The target is the head-tail connector protein of Burkholderia.

Target sequence: MRDERAGIVIDLTRAKLQCRVDGDEEDALIEGYIGAARIGVEKYLKRKLYDTPEALAAADDPSGLVVDDAHEHAMLLLIGEWYAHRESSGPATGELPHAVTWLISSDRFYTV

Starting minibinder sequence: SDAREKLLELLDIYLRIRRNPSPELEEAFRERLEELRREFPGDPGARAVLDWLEERYEEARRRREAREEAANN

A model of the two together, with the target as the first chain:
């Protein structure tokens, strides 16, 4: 269980706590936000995120990163914002918020 | 960078407020926000992030207050 979840930075329980969601009615929506947040951050960075140094080493990914607090904060910010505005906007629109990109830009891959 | 690390601390307080608001956390957020504004006056990137976070904090607070009003009716 824990090893199979090594690639899950934000699990459903944590995302629901962050959004102050009780009950299970919106689980599928929130799971979608969790996946989109990871993909959005990885796409911006042009790098894959790994939950632990052991997972990164096992993947043998030269551009991979171990998740740090900034990446986690970025994902929680995204999940929280999409949930708060779920009736009017979602993960598929526009650029990431400036605060998110500002926070993680130092880890961005800068090849031509 | 120095600004990035300090804004990360502020972001952590904001996320903690979103999970579980308290007067202590909200006071800490407002105080730290103003400290960082004074500390990085010539940094437009940091200022933009601070302004964005303030807007998010105020919107979240207004939404929470509206829910509490509805619950009291």
């Amino acid at each position: 269980m824990r090893d199979e979840r090594a690639g899950i930075v934000i699990d459903l329980t944590r995302a629901k706590l962050q959004c102050r969601v009780d009950g299970d009615e919106e689980d599928a929506l929130i799971e979608g936000y969790i996946g989109a947040a990871r993909i959005g951050v990885e796409k911006y960075l042009k790098r894959k995120l790994y939950d632990t140094p052991e997972a990164l080493a096992a993947a043998d990914d030269p551009s991979g990163l171990v998740v740090d607090d900034a990446h986690e904060h970025a994902m929680l910010l995204l999940i929280g914002e999409w949930y708060a505005h779920r009736e009017s906007s979602g993960p598929a629109t526009g650029e990431l918020p400036h605060a998110v990109t500002w926070l993680i830009s130092s880890d961005r891959f800068y090849t031509v | 960078s120095d600004a990035r690390e300090k804004l990360l601390e502020l972001l952590d307080i904001y996320l903690r407020i979103r999970r579980n608001p308290s007067p202590e956390l909200e006071e800490a957020f407002r105080e730290r926000l103003e400290e960082l504004r004074r500390e990085f006056p010539g940094d437009p990137g940091a200022r933009a992030v601070l302004d964005w976070l303030e807007e998010r904090y105020e919107e979240a607070r207004r939404r929470r207050e509206a829910r509490e009003e509805a619950a009291n009716n």

All structures and binding outcomes described here are computed predictions, and none has been measured.

The first design carries the binder mutations W52→Y/R67→E and far outperforms the starting sequence in silico. On helix 3, Y52 keeps the tryptophan's packing against target P97 and A99 but leaves target L77 and E81. This may free target E81, which gains a hydrogen bond from binder Y14 and a salt bridge from binder R18, though it also nears the like-charged binder E59. E67 has no stable partner, but the mutation removes a positive charge beside target R20. Either change could be responsible, and both enter the working design.

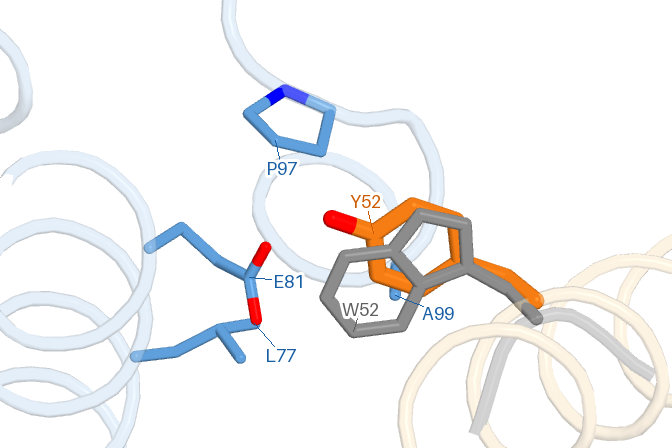
W52→Y with target L77, E81, P97 and A99, showing the old side chain in gray, the new in orange and the target residues in blue. The close-ups each come from a single predicted structure, whose polar contacts are dashed; the text counts only contacts that most of the models share.

With R4→Q/L7→V on helix 1, the modelled interface deteriorates, and neither mutation is kept. Q4 trades the arginine's hydrogen bond to the target L103 backbone for bonds to target S105 and the W102 backbone. V7 reaches target L103, while binder L8 loses it. Since contacts are also gained, they do not clearly explain the decline.

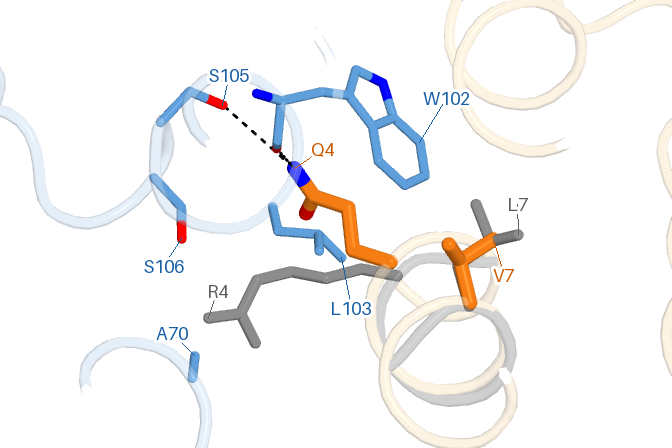
R4→Q/L7→V beside target W102, L103 and S105.

A3→W/A46→K/A48→F/R56→N is predicted to weaken binding greatly and is discarded. No reliable binding mode emerges. The three alanines lay at the edge of target W102 or H98, where bulky replacements may not fit, and asparagine cannot reproduce the salt bridge from binder R56 to target E81.

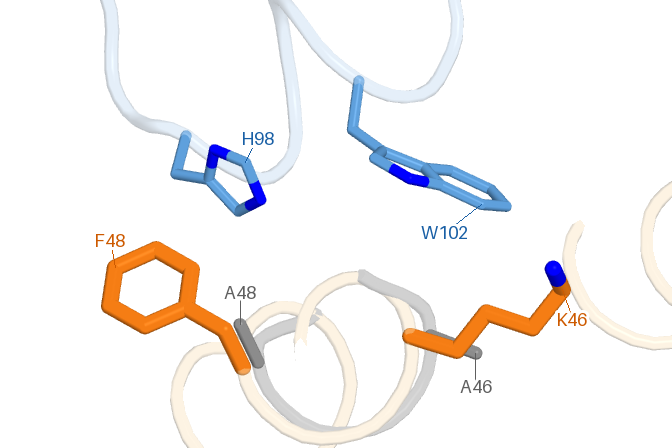
A48→F/A46→K, overlaid on the working design's pose, near target H98 and W102.

R4→Q/L8→Q underperforms severely in silico and is dropped. The binder can no longer be placed with confidence. Its L8 rested against target A70 and L103, a nonpolar patch that probably suits an amide poorly.

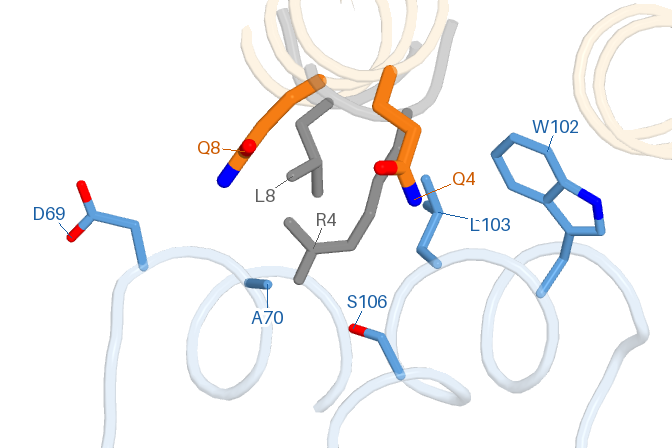
R4→Q/L8→Q, superimposed on the earlier pose, with target A70, W102 and L103.

With E9→G/E34→R/G45→Q/N73→Q, the modelled interface improves, and all four mutations join the working design. On helix 3, G45 only grazed target W102, whereas Q45 lies against that ring and hydrogen-bonds to target H98. Binder P21 also meets target R20. The other mutated positions make no lasting target contact, so Q45 is the likeliest contributor, although it is not tested alone.

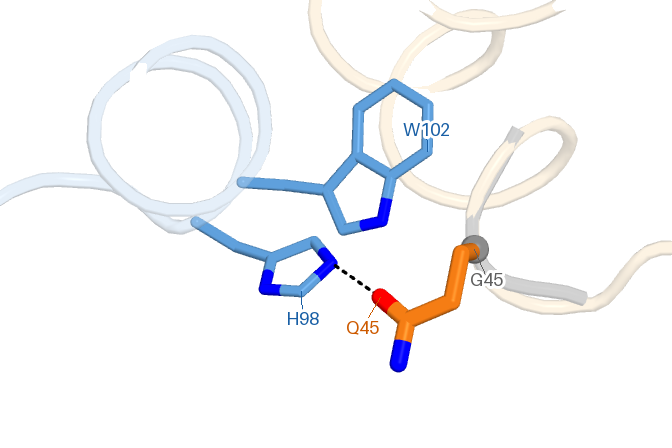
G45→Q next to target H98 and W102.

L11→V/V49→Q/R56→L/R63→Q sharply weakens predicted binding and is rejected. The complex is too uncertain to interpret, but the earlier contacts suggest several costs. Valine shortens the side chain that reached target H73 and L77, Q49 brings a polar group to target A99 and W102, and L56 has no charge to offer target E81.

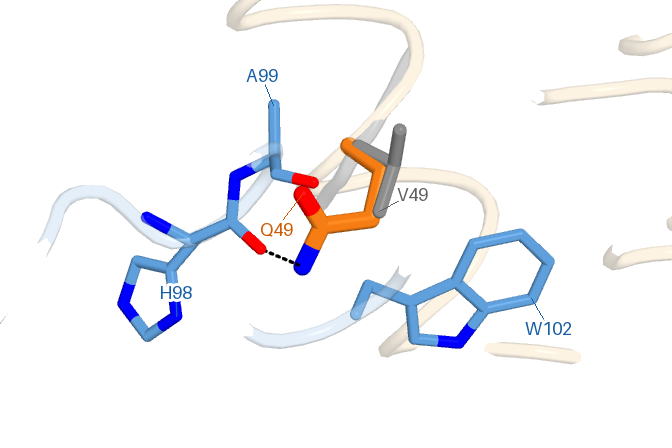
V49→Q with target H98, A99 and W102.

The design with R4→E/Y52→W greatly underperforms the working design in silico and is set aside. E4 hydrogen-bonds to target S106 but gives up target W102 and the L103 backbone. W52 regains target L77 and E81, while binder L15 loses L77. The larger ring may disturb the seating of helix 1, though its effect cannot be separated from the loss of R4.

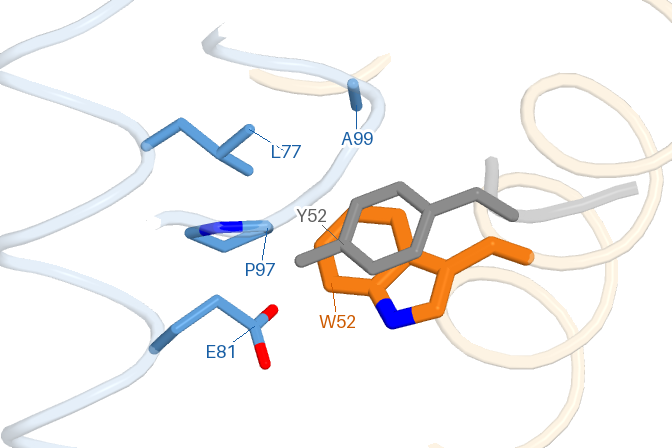
Y52→W among target L77, E81, P97 and A99.

L11→N/R19→S/V49→A/R63→E is expected to weaken binding substantially and is not retained. No dependable pose is found. N11 puts a polar group where leucine met target H73 and L77, and serine is probably too short to replace binder R19 against target Q18. The contribution of each mutation is unresolved.

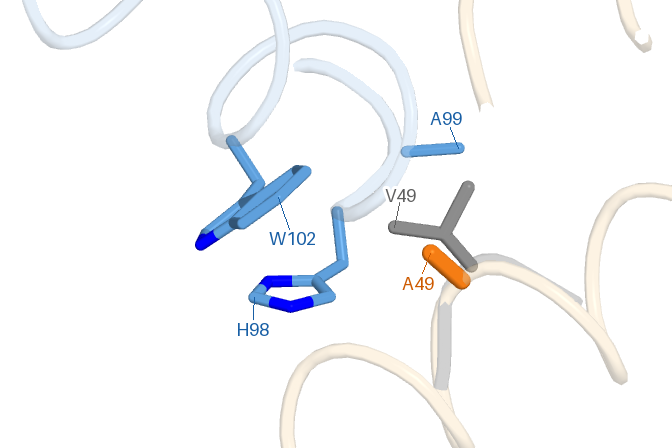
V49→A, placed on the earlier pose, beside target H98, A99 and W102.

Under L8→Y/R63→A, the modelled interface deteriorates markedly, so the working design stands. The binder's position becomes uncertain. Its R63 only brushed target A84 and H85, making the more plausible cause a tyrosine too large for the space by target A70 and L103.

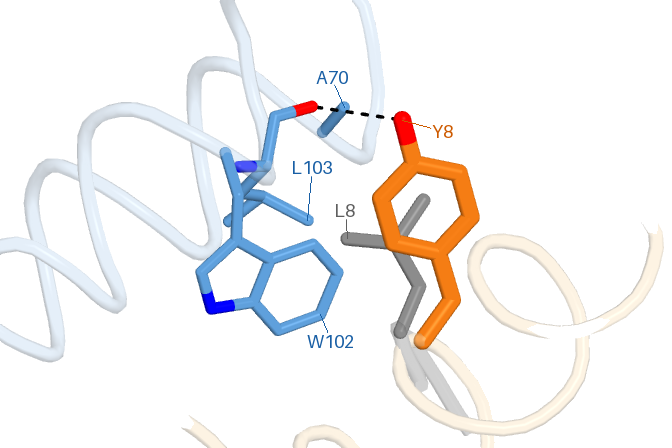
L8→Y near target A70, W102 and L103.

Y14→V/L15→S/N20→W/Q45→Y underperforms by a wide margin in silico and is abandoned. No convincing complex forms in the model. Binder L15 sat among target Q18, H73, L76 and L77, while binder Y14 covered L77 and hydrogen-bonded to target E81. Shrinking both probably strips helix 1 of central packing, though the two new aromatics may also interfere.

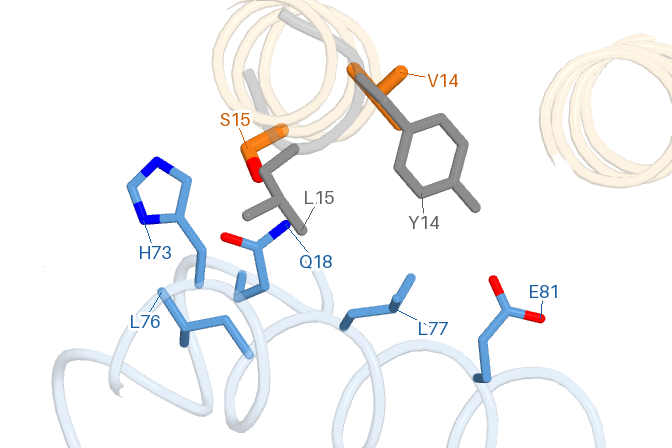
L15→S/Y14→V, overlaid on the earlier pose, with target Q18, H73, L76, L77 and E81.

For R4→Y/Y52→A, predicted binding is much weaker, and the pair is dropped. The binder finds no well-defined placement. Alanine is unlikely to span target P97 and A99 as the ring did, and Y4 may not replace the arginine's contacts with target W102 and L103.

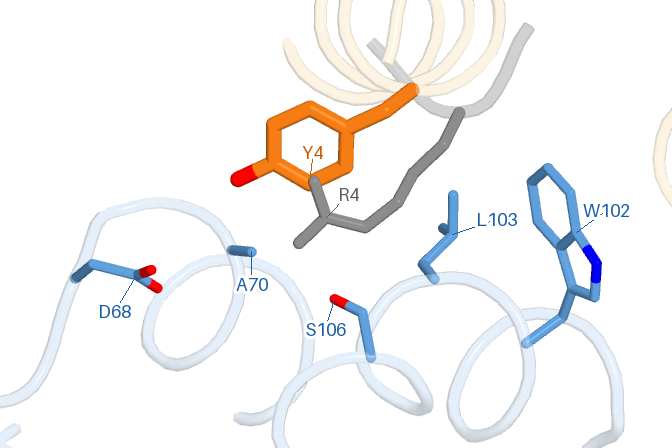
R4→Y, superimposed on the earlier pose, near target W102, L103 and S106.

L8→V/L11→F underperforms in silico and is not carried forward. F11 extends beyond target H73 and L77 to A99, W102 and L103, but V8 loses target A70. The hydrogen bonds from binder D12 to target H73 and from binder Q45 to target H98 also disappear. Broader hydrophobic contact apparently does not offset these losses.

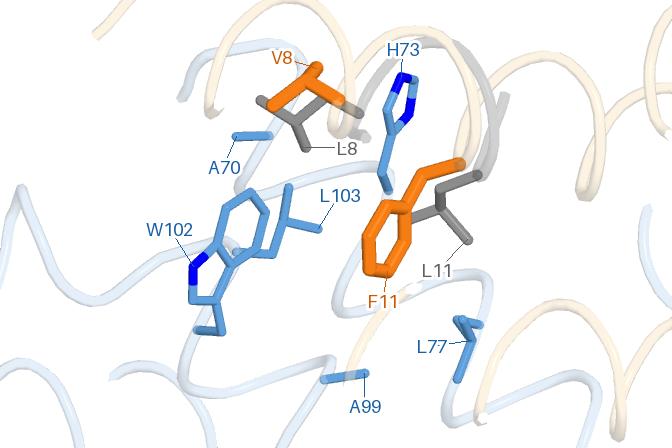
L11→F/L8→V with target A70, H73, L77, A99, W102 and L103.

S1→P/Y14→G/E59→K/R63→N causes a large deterioration of the modelled interface and is rejected. The binding geometry is unresolved. Lysine might be expected to relieve the repulsion between binder E59 and target E81, but it replaces a hydrogen-bond partner of target H85. Glycine removes the tyrosine's contacts with target L77 and E81 and may loosen helix 1.

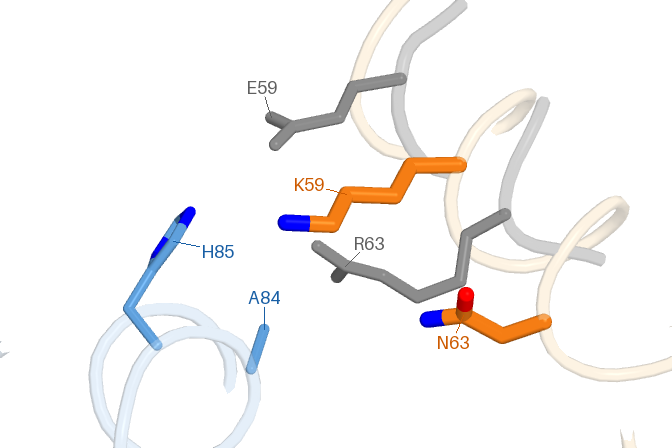
E59→K/R63→N beside target A84 and H85.

N20→D/Y52→N is predicted to weaken binding considerably, leaving the working design unchanged. In the binder's loop, D20 stays at the fringe of target R20. N52 leaves target P97 and A99 for H98, and binder R19 and Q45 lose their hydrogen bonds to target Q18 and H98, respectively. The missing aromatic ring seems the likelier cause.

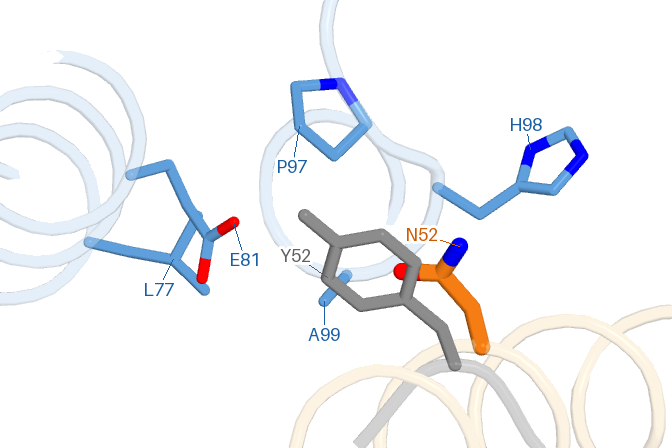
Y52→N near target P97, H98 and A99.

L7→V/V49→A is predicted to strengthen binding, and both mutations pass into the working design. V7 contacts target L103 as well as W102, and A49 retains target A99 and W102. Binder A3 and A46 now settle against W102, while binder R4 moves its hydrogen bond from the target L103 backbone to S105. Smaller side chains may let helices 1 and 3 close around the tryptophan. Each mutation appeared earlier in a design that underperformed, which suggests that the accompanying changes mattered.

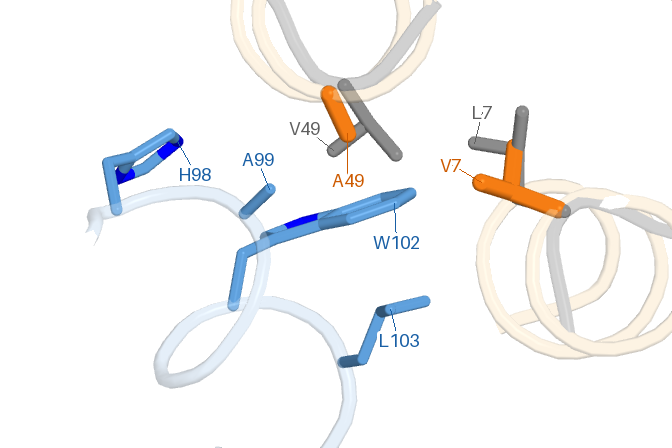
V49→A/L7→V with target H98, A99, W102 and L103.

With L8→K/L15→I/R19→L/E59→R, the modelled interface deteriorates steeply, and the set is discarded. K8 preserves the packing on target A70 and L103, but I15 loses target Q18 and L77, and L19 exchanges hydrogen bonds to target Q18 and R20 for contact with L17. R59 forms a salt bridge with target E81, while binder Y14 and R18 release it and binder D12 loses its bond to target H73. The new ion pair appears to be a poor substitute for this polar network.

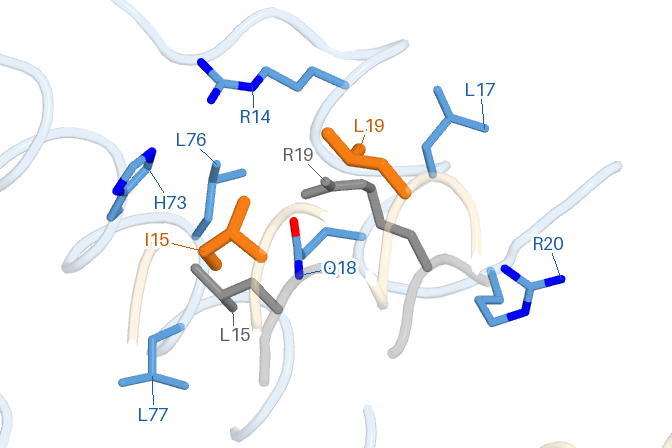
L15→I/R19→L among target L17, Q18, R20, H73, L76 and L77.

L8→H/L11→D/R18→H/N20→D underperforms heavily in silico and is not adopted. The model yields no trustworthy arrangement. D11 would probably bury a charge near target L77, H8 adds polarity by target A70 and L103, and a mostly neutral H18 is unlikely to sustain the salt bridge to target E81.

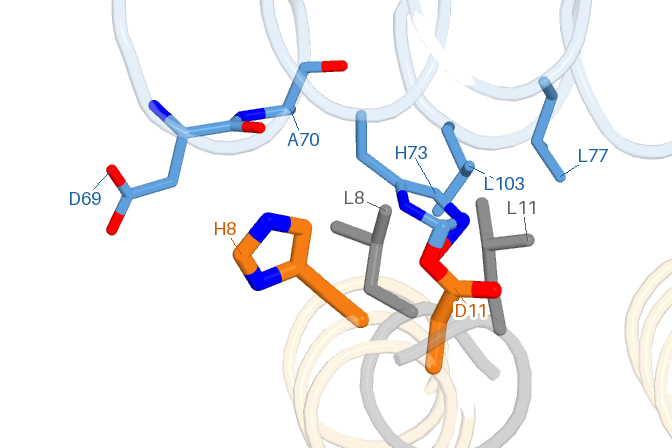
L8→H/L11→D, placed on the earlier pose, with target A70, H73, L77 and L103.

The best design overall carries L7→V/E9→G/E34→R/G45→Q/V49→A/W52→Y/R67→E/N73→Q. It far outperforms the starting sequence in silico, and its interface is predicted with confidence.

Final sequence: SDAREKVLGLLDIYLRIRRNPSPELEEAFRERLRELRREFPGDPQARAALDYLEERYEEARRRREAEEEAANQ

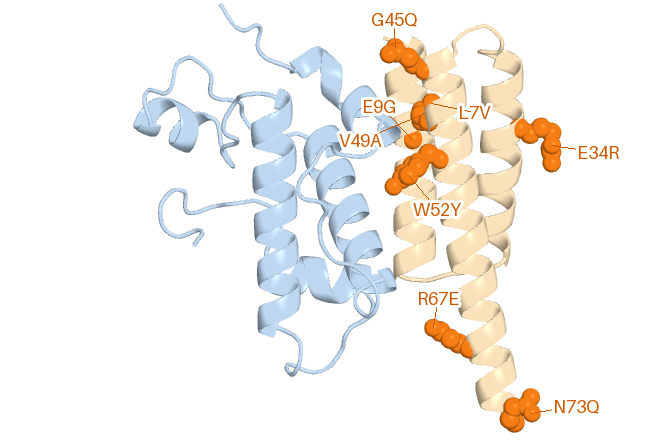
The final complex, with the target in pale blue, the binder in pale orange and side chains that differ from the start as orange spheres.

Against this target, the predictions favor an interface carried by binder helices 1 and 3, although preferences at single positions are inferred from combined mutations. On helix 1, leucines at 8, 11 and 15 cover the largely nonpolar surface of target A70, H73, L76, L77 and L103. Target W102 is best accommodated by small nonpolar side chains at binder positions 3, 7, 46 and 49, flanked by R4 and Q45. Tyrosine is the favored residue at binder position 52, over target P97 and A99.

Around this core, the predictions favor matched polar partners: binder Y14, R18 and R56 for target E81, binder D12 for target H73, binder R19 for target Q18, and binder E59 and R63 for target H85. They disfavor polar or aromatic replacements for the core leucines, added bulk around target W102, loss of the ring at binder position 14 or 52, and new contacts that come at the expense of the polar network.